Target, the acetolactate synthase small subunit from Pasteurellaceae (possibly a single domain of it): MKTYQLAIQANKRPETLERLLRVMRHRGFEISELQSKTTENVIALDVKVKSQRDIALLTHQLVKLPDVMEVREETNA

Starting design, an 80-residue minibinder: SEEEEIELTFTINLSEFDAEETTPSERRAYARRKMRKISRQAAEKIRENGGIAKILELLAMQIYIIVRVMRFLAPDDDDQ

The site combined an exposed strand of the target, running through Leu34, Ser36 and Thr38, with a neighbouring helix bearing Pro14, Leu17, Glu18, Leu21 and Arg25. The binder's first strand paired with that strand through backbone hydrogen bonds, while its third helix lay across both elements. All structures and binding effects described here were computed, and none was measured.

The first candidate, F10Y, lowered predicted affinity. On the binder's strand, Phe10 had packed against the target's Leu34 and Ser36 and made a backbone hydrogen bond to Ser36. The tyrosine version could not be placed with confidence, so any explanation is tentative, but the added hydroxyl may have lacked room or a polar partner.

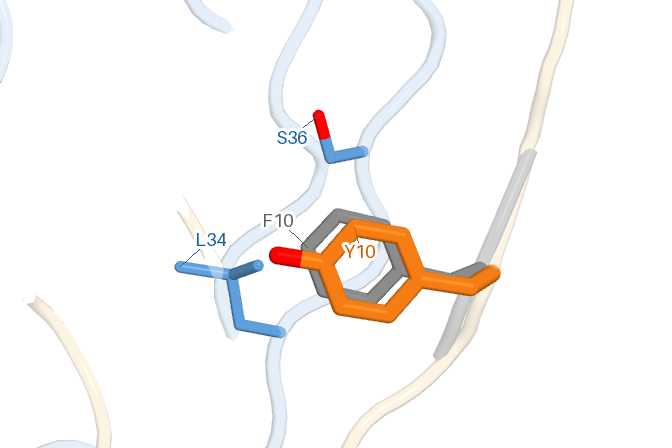
F10Y beside the target's Leu34 and Ser36, with the old side chain gray, the new one orange and target residues blue. Only one of the repeated predictions is pictured each time, with dashes for its possible hydrogen bonds; some don't hold up in repeat predictions, and the text doesn't count them.

With R68A, predicted affinity stayed about level. Arg68, on the binder's third helix, had lain against the target's Leu17 and formed a salt bridge with Glu18, whereas alanine only grazed Leu17 and Leu21. Small gains and losses of packing elsewhere accompanied the change. The salt bridge appeared dispensable, as charge pairs often are when water competes for them. The starting design remained the running best.

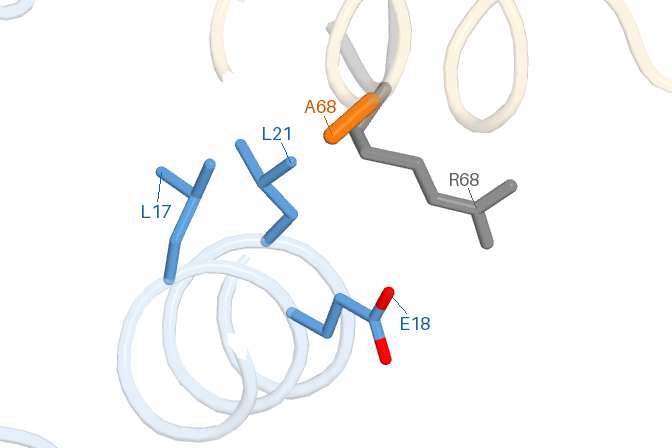
R68A with the target's Leu17, Glu18 and Leu21.

E7Q+L58E+P75W brought a fall in predicted affinity. The binder's loop residue Glu7 had rested on the target's Lys37 and Thr39, helical Leu58 on Thr38 and Thr39, and Pro75 had just reached Arg25. No reliable pose emerged. Replacing a packing leucine with a carboxylate near the target's Glu40 could have been costly, but the three mutations could not be separated.

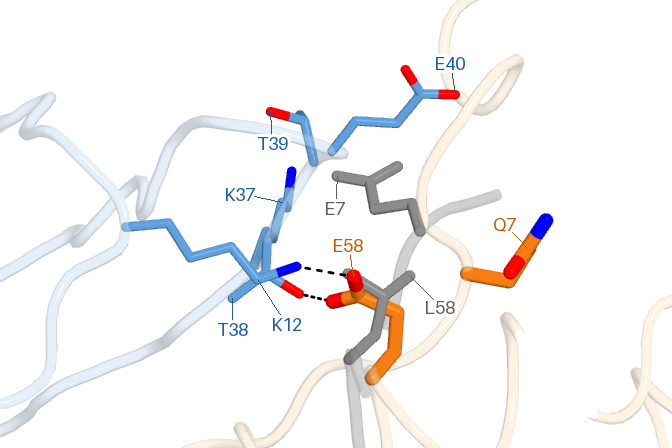
L58E and E7Q with the target's Lys12, Lys37, Thr38, Thr39 and Glu40.

Predicted affinity fell with Q62R. From the binder's third helix, Gln62 had hydrogen-bonded to both the backbone and the side chain of the target's Ser36 and packed on Thr38. An amide can both donate and accept hydrogen bonds, while arginine is longer, charged and only a donor. That mismatch was a plausible cause, though the mutant's placement was too uncertain to confirm it.

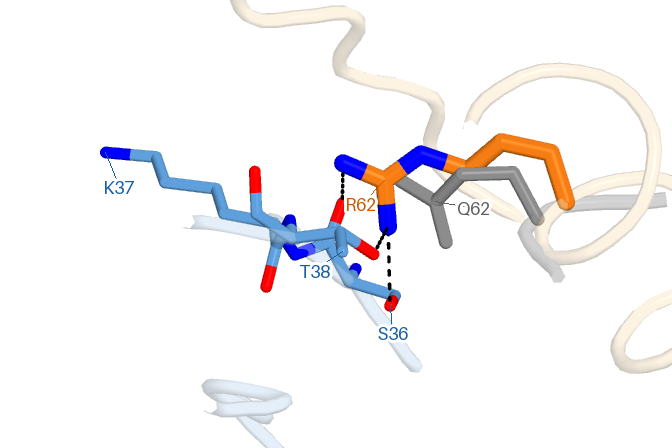
Q62R with the target's Ser36, Lys37 and Thr38.

F10Q+K54N+I65W left predicted affinity essentially unchanged. The binder's Gln10 kept the backbone bond to the target's Ser36 but lost the phenyl ring's packing, and Asn54 replaced a salt bridge to Glu40 with a hydrogen bond. Trp65 retained isoleucine's contacts with the target's Leu17 and Ile43 and also reached Ser36 and Leu45. Gains and losses may have cancelled, and the set was not kept.

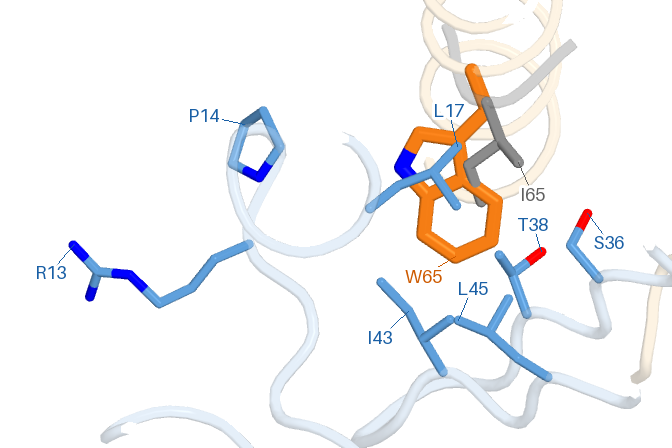
I65W among the target's Leu17, Ser36, Ile43 and Leu45.

For I6R+F72K, predicted affinity went down. Ile6, in a binder loop, had only brushed the target's Thr38 and Thr39, but helical Phe72 had packed on Leu21 and Arg25. The resulting complex was too uncertain to read. Lysine would have removed an aromatic surface and put positive charge beside the target's arginine, a reasonable suspect, although Arg6 may have contributed.

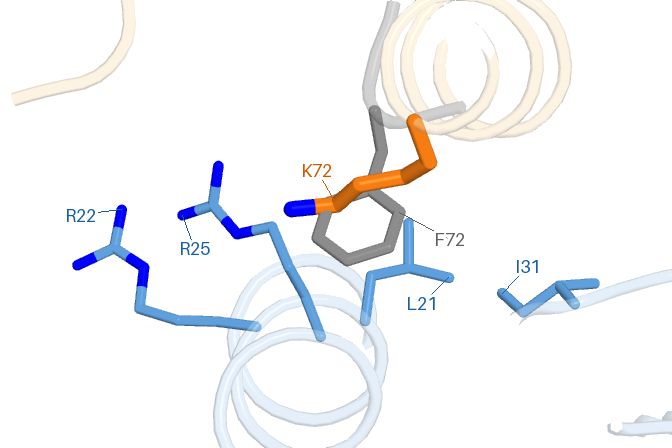
F72K with the target's Leu21, Arg22, Arg25 and Ile31.

I12L raised predicted affinity sharply and became the running best. Either residue at this position on the binder's strand made the same backbone hydrogen bond to the target's Leu34. The visible gain lay nearby, where the binder's Ser15 formed a backbone bond to the target's Ser32. Moving the side-chain branch away from the backbone may have helped the end of the strand settle. However, that bond had also appeared in F10Q+K54N+I65W without a net benefit, so the contacts did not fully explain the rise.

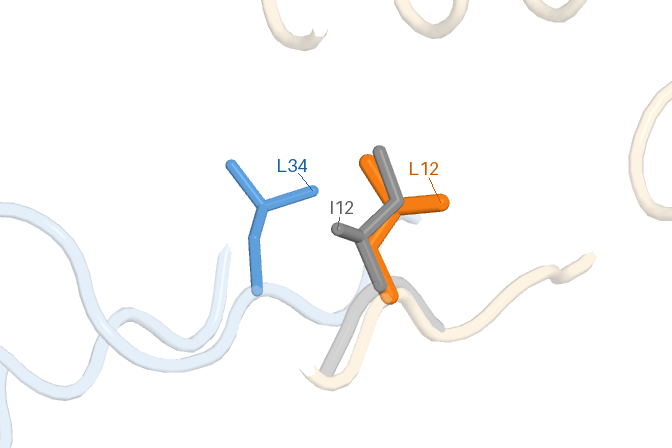
I12L beside the target's Leu34.

R68K made little difference to predicted affinity and was not carried forward. The binder's lysine reproduced arginine's packing on the target's Leu17 and Glu18 and its salt bridge to Glu18, while the binder's Lys54 lost some packing on Glu40. Together with the alanine result, this suggested a tolerant position.

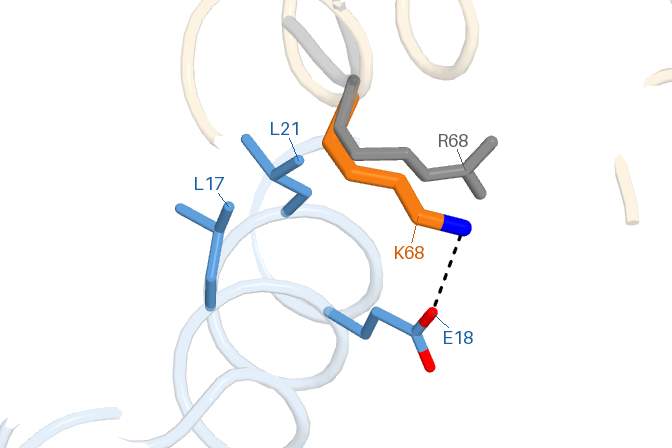
R68K with the target's Leu17, Glu18 and Leu21.

Predicted affinity declined with I6Q+T9H. The binder's position 6 remained at the fringe of the interface. On its strand, Thr9 had packed on the target's Gln35 and Lys37, but histidine kept only Lys37, and the hydrogen bond from the binder's Thr11 to Gln35 disappeared. New contacts from the binder's helix to the target's Thr38 did not make up the loss. Threonine is well suited to strands, and its removal may have loosened the pairing.

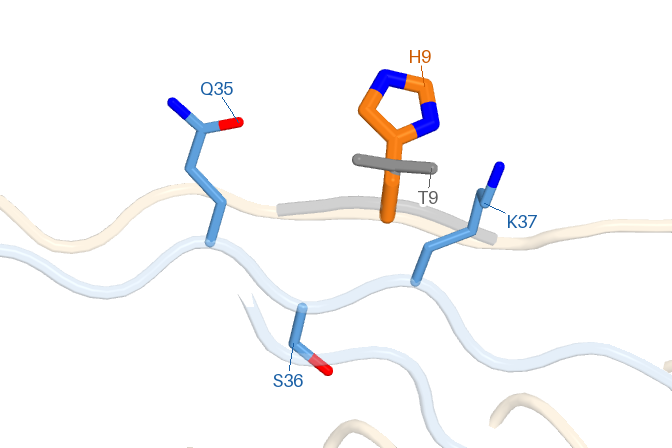
T9H opposite the target's Gln35, Ser36 and Lys37.

After E5D, predicted affinity was much as before. Glu5, in the binder's opening loop, had packed on and hydrogen-bonded to the target's Thr39, whereas the shorter aspartate made no lasting contact. This peripheral bond seemed to be worth little, and Glu5 stayed.

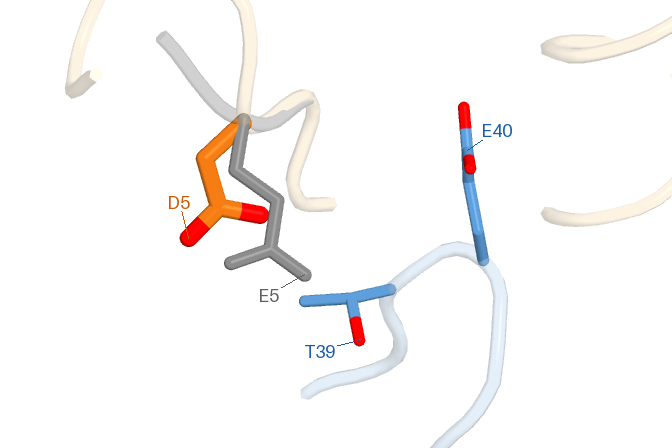
E5D near the target's Thr39 and Glu40.

I6L+T9A+K54Y reduced predicted affinity. The binder's Leu6 was still marginal, Ala9 lost threonine's packing on the target's Gln35, and Tyr54 traded the Glu40 salt bridge for a hydrogen bond to that residue's backbone. The bond between the binder's Tyr64 and the target's Glu18 also went. Both candidates that replaced Thr9 had now lost ground, which hinted at its value, though each carried other mutations.

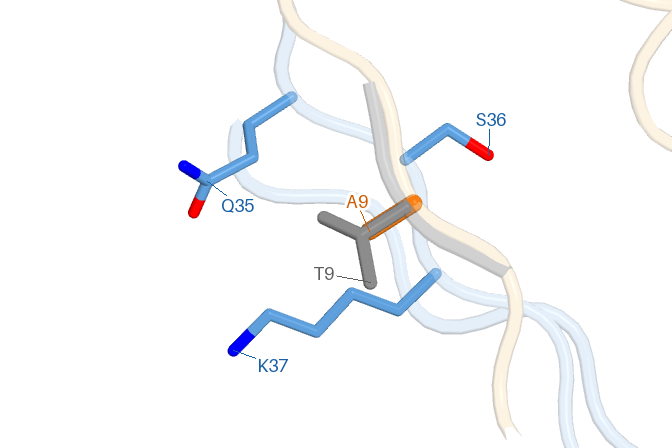
T9A opposite the target's Gln35, Ser36 and Lys37.

With F10V+L58I+F72Y, predicted affinity rose, and all three mutations joined Leu12 in the running best. The binder's Val10 gave up packing on the target's Leu34 and Ser36 but kept the backbone bond, and valine favors strand geometry. Ile58 held on to the target's Thr38 and Thr39 while exchanging Lys12 for Glu40. Tyr72 added packing on the target's Ile31 and hydrogen-bonded to the backbone of Arg25 and Phe29. The binder's Met61 and Gln62 also engaged the target's Thr38 more fully, and its Ile65 reached Ser36. A smaller residue at 10 may have let the helix sit closer, but this candidate alone could not assign the credit.

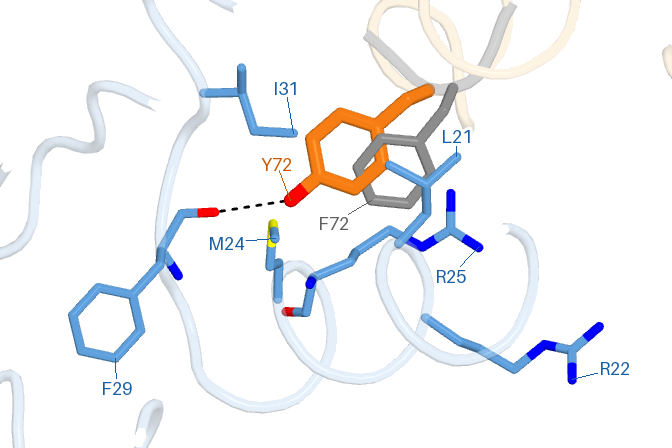
F72Y with the target's Leu21, Arg25, Phe29 and Ile31.

I58H+Y72W sent predicted affinity steeply down. The binder's His58 made new hydrogen bonds to the target's Thr38 but lost its packing on Glu40, and the bond from the binder's Gln62 to Thr38 vanished. Trp72 still lay on the target's Leu21 and Arg25, without tyrosine's backbone bonds or its contact with Ile31. Histidine may have competed with the glutamine, or the indole may have fitted poorly; either mutation could have been responsible.

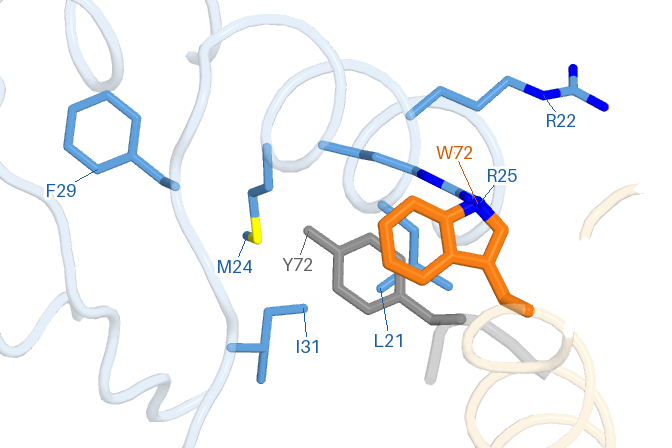
Y72W with the target's Leu21, Arg25, Phe29 and Ile31.

A large fall in predicted affinity followed V69F. Val69, on the binder's third helix, had packed against the target's Leu21. Phenylalanine left that residue and lay on Ile31 and Leu34 instead. The surroundings were hydrophobic either way, so the likely problem was shape, with the ring too large for the space that valine had filled.

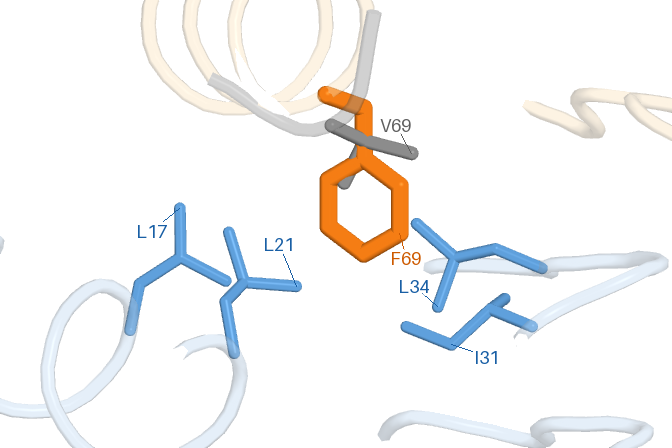
V69F among the target's Leu17, Leu21, Ile31 and Leu34.

L12I+Q62N+Y64W cut predicted affinity heavily. The binder's Ile12 kept the backbone bond to the target's Leu34. The shorter Asn62 still bonded to the target's Ser36 side chain but no longer reached its backbone or Thr38. Trp64 packed on the target's Pro14, Leu17 and Glu18 without tyrosine's hydrogen bond to Glu18. Since I12L alone had brought a large rise, reversing it probably accounted for much of the fall, and the lost polar contacts may have added to it.

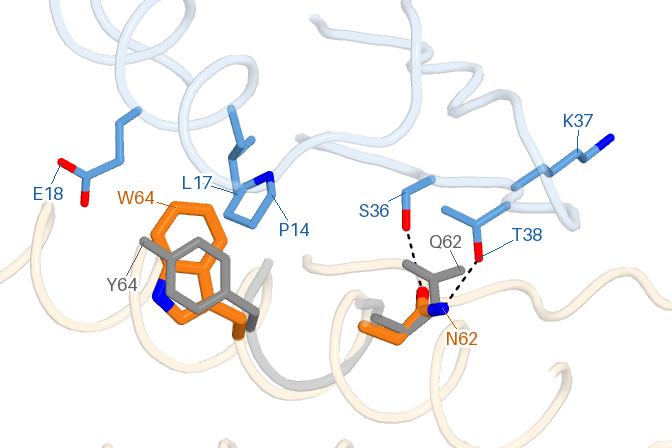
Y64W and Q62N with the target's Pro14, Leu17, Glu18, Ser36 and Thr38.

Predicted affinity held steady with Y72F. The binder's phenylalanine packed on the target's Leu21, Arg22 and Arg25 and bonded to Arg25 through its own backbone, but lost the contacts with Phe29 and Ile31. A close approach between the binder's Asp18 and the target's Glu30, both negative, also disappeared. The hydroxyl thus seemed optional, pointing to F10V, L58I or both as the source of the earlier rise. The running best kept Tyr72.

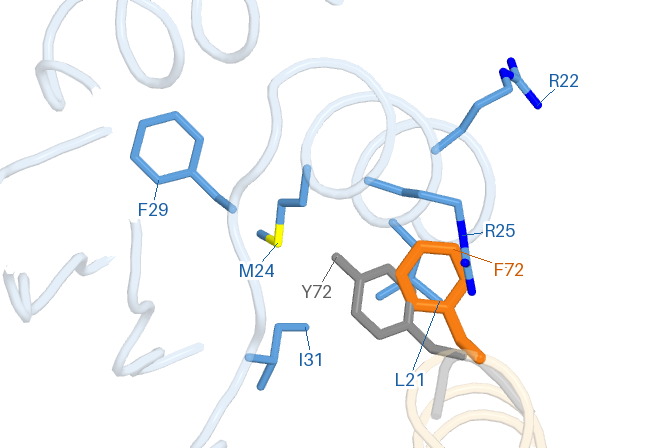
Y72F with the target's Leu21, Arg22, Arg25, Phe29 and Ile31.

E5P had no appreciable effect on predicted affinity and was not adopted. Like aspartate, proline at this binder position gave up the hydrogen bond and packing with the target's Thr39, reinforcing the impression that this end of the loop contributed little.

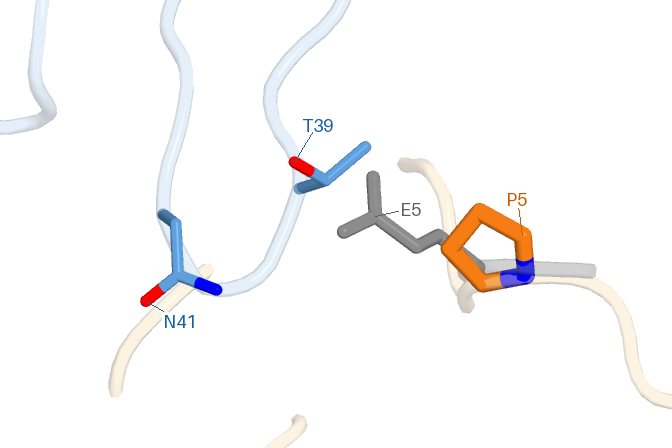
E5P near the target's Thr39 and Asn41.

I65T+L73V increased predicted affinity, and the pair entered the running best. The binder's Ile65 had touched the target's Leu17, Ser36 and Ile43, while threonine touched only Leu17. Neither leucine nor valine at 73 made a persistent contact in this background. The binder's Met61 gained packing on the target's Leu17, and its Tyr72 shifted from Phe29 and Ile31 toward Arg22. Smaller side chains may have allowed the helix to reseat, but the contacts offered no clear explanation and neither mutation was tested alone.

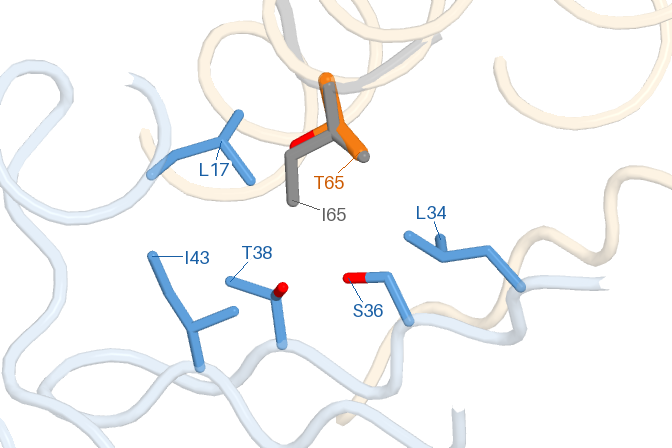
I65T with the target's Leu17, Ser36 and Ile43.

Under L8I+M61I, predicted affinity dropped. The binder's Ile8 preserved the backbone bond to the target's Thr38. Met61 had spread across the target's Lys12, Arg13, Pro14, Leu17, Thr38 and Ile43, and isoleucine no longer reached Arg13 or Leu17. A new salt bridge from the binder's Glu57 to the target's Lys12 did not compensate. Methionine's length and flexibility probably suited this broad patch better, although L8I may have shared the blame.

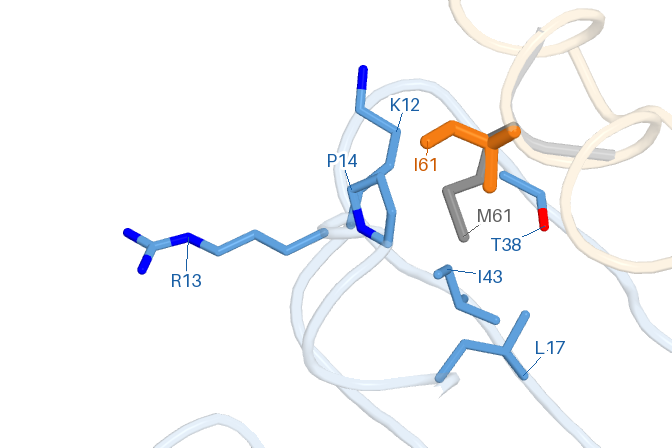
M61I with the target's Lys12, Arg13, Pro14, Leu17, Thr38 and Ile43.

The best design overall carried F10V+I12L+L58I+I65T+F72Y+L73V, with a confidently modelled interface and predicted affinity far above the start: SEEEEIELTVTLNLSEFDAEETTPSERRAYARRKMRKISRQAAEKIRENGGIAKILEILAMQIYTIVRVMRYVAPDDDDQ

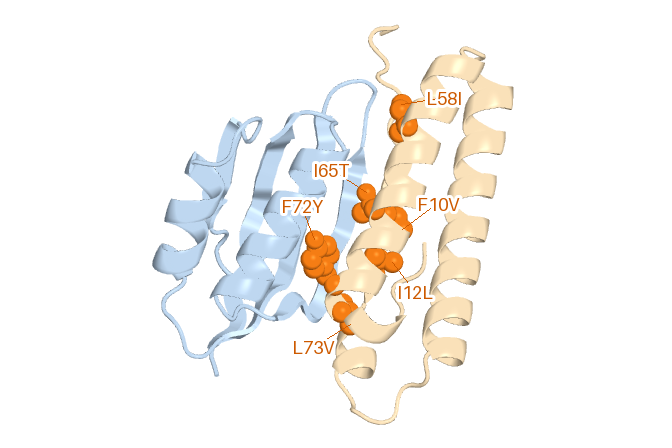
The final complex, with the target pale blue, the binder pale orange and side chains that differ from the start as orange spheres.

Taken together, the predictions favored a binder that paired its backbone with the target's Ser32, Leu34, Ser36 and Thr38 and laid a closely fitting helix alongside. On the binder's strand, leucine at 12 had the clearest support, while threonine at 9 and valine at 10 were favored only on the evidence of combined mutations. On its helix, the preferred set was an aliphatic residue at 58 against the target's Thr38 and Thr39, methionine at 61 over the patch around Pro14, and glutamine at 62 to bond with Ser36 and Thr38. The target's helix was best met by the binder's Tyr64 near Glu18, a small valine at 69 against Leu21, and phenylalanine or tyrosine at 72 against Leu21 and Arg25. Compact residues at 65 and 73 did well as a pair.

The binder's Glu5 hydrogen bond and Arg68 salt bridge could be given up at little predicted cost. The predictions argued most clearly against a bulky ring at binder position 69 and isoleucine at 12, and less certainly against tyrosine at 10, arginine at 62 and charged residues at 58 or 72. At this site they tended to reward a close fit more than larger side chains or additional contacts.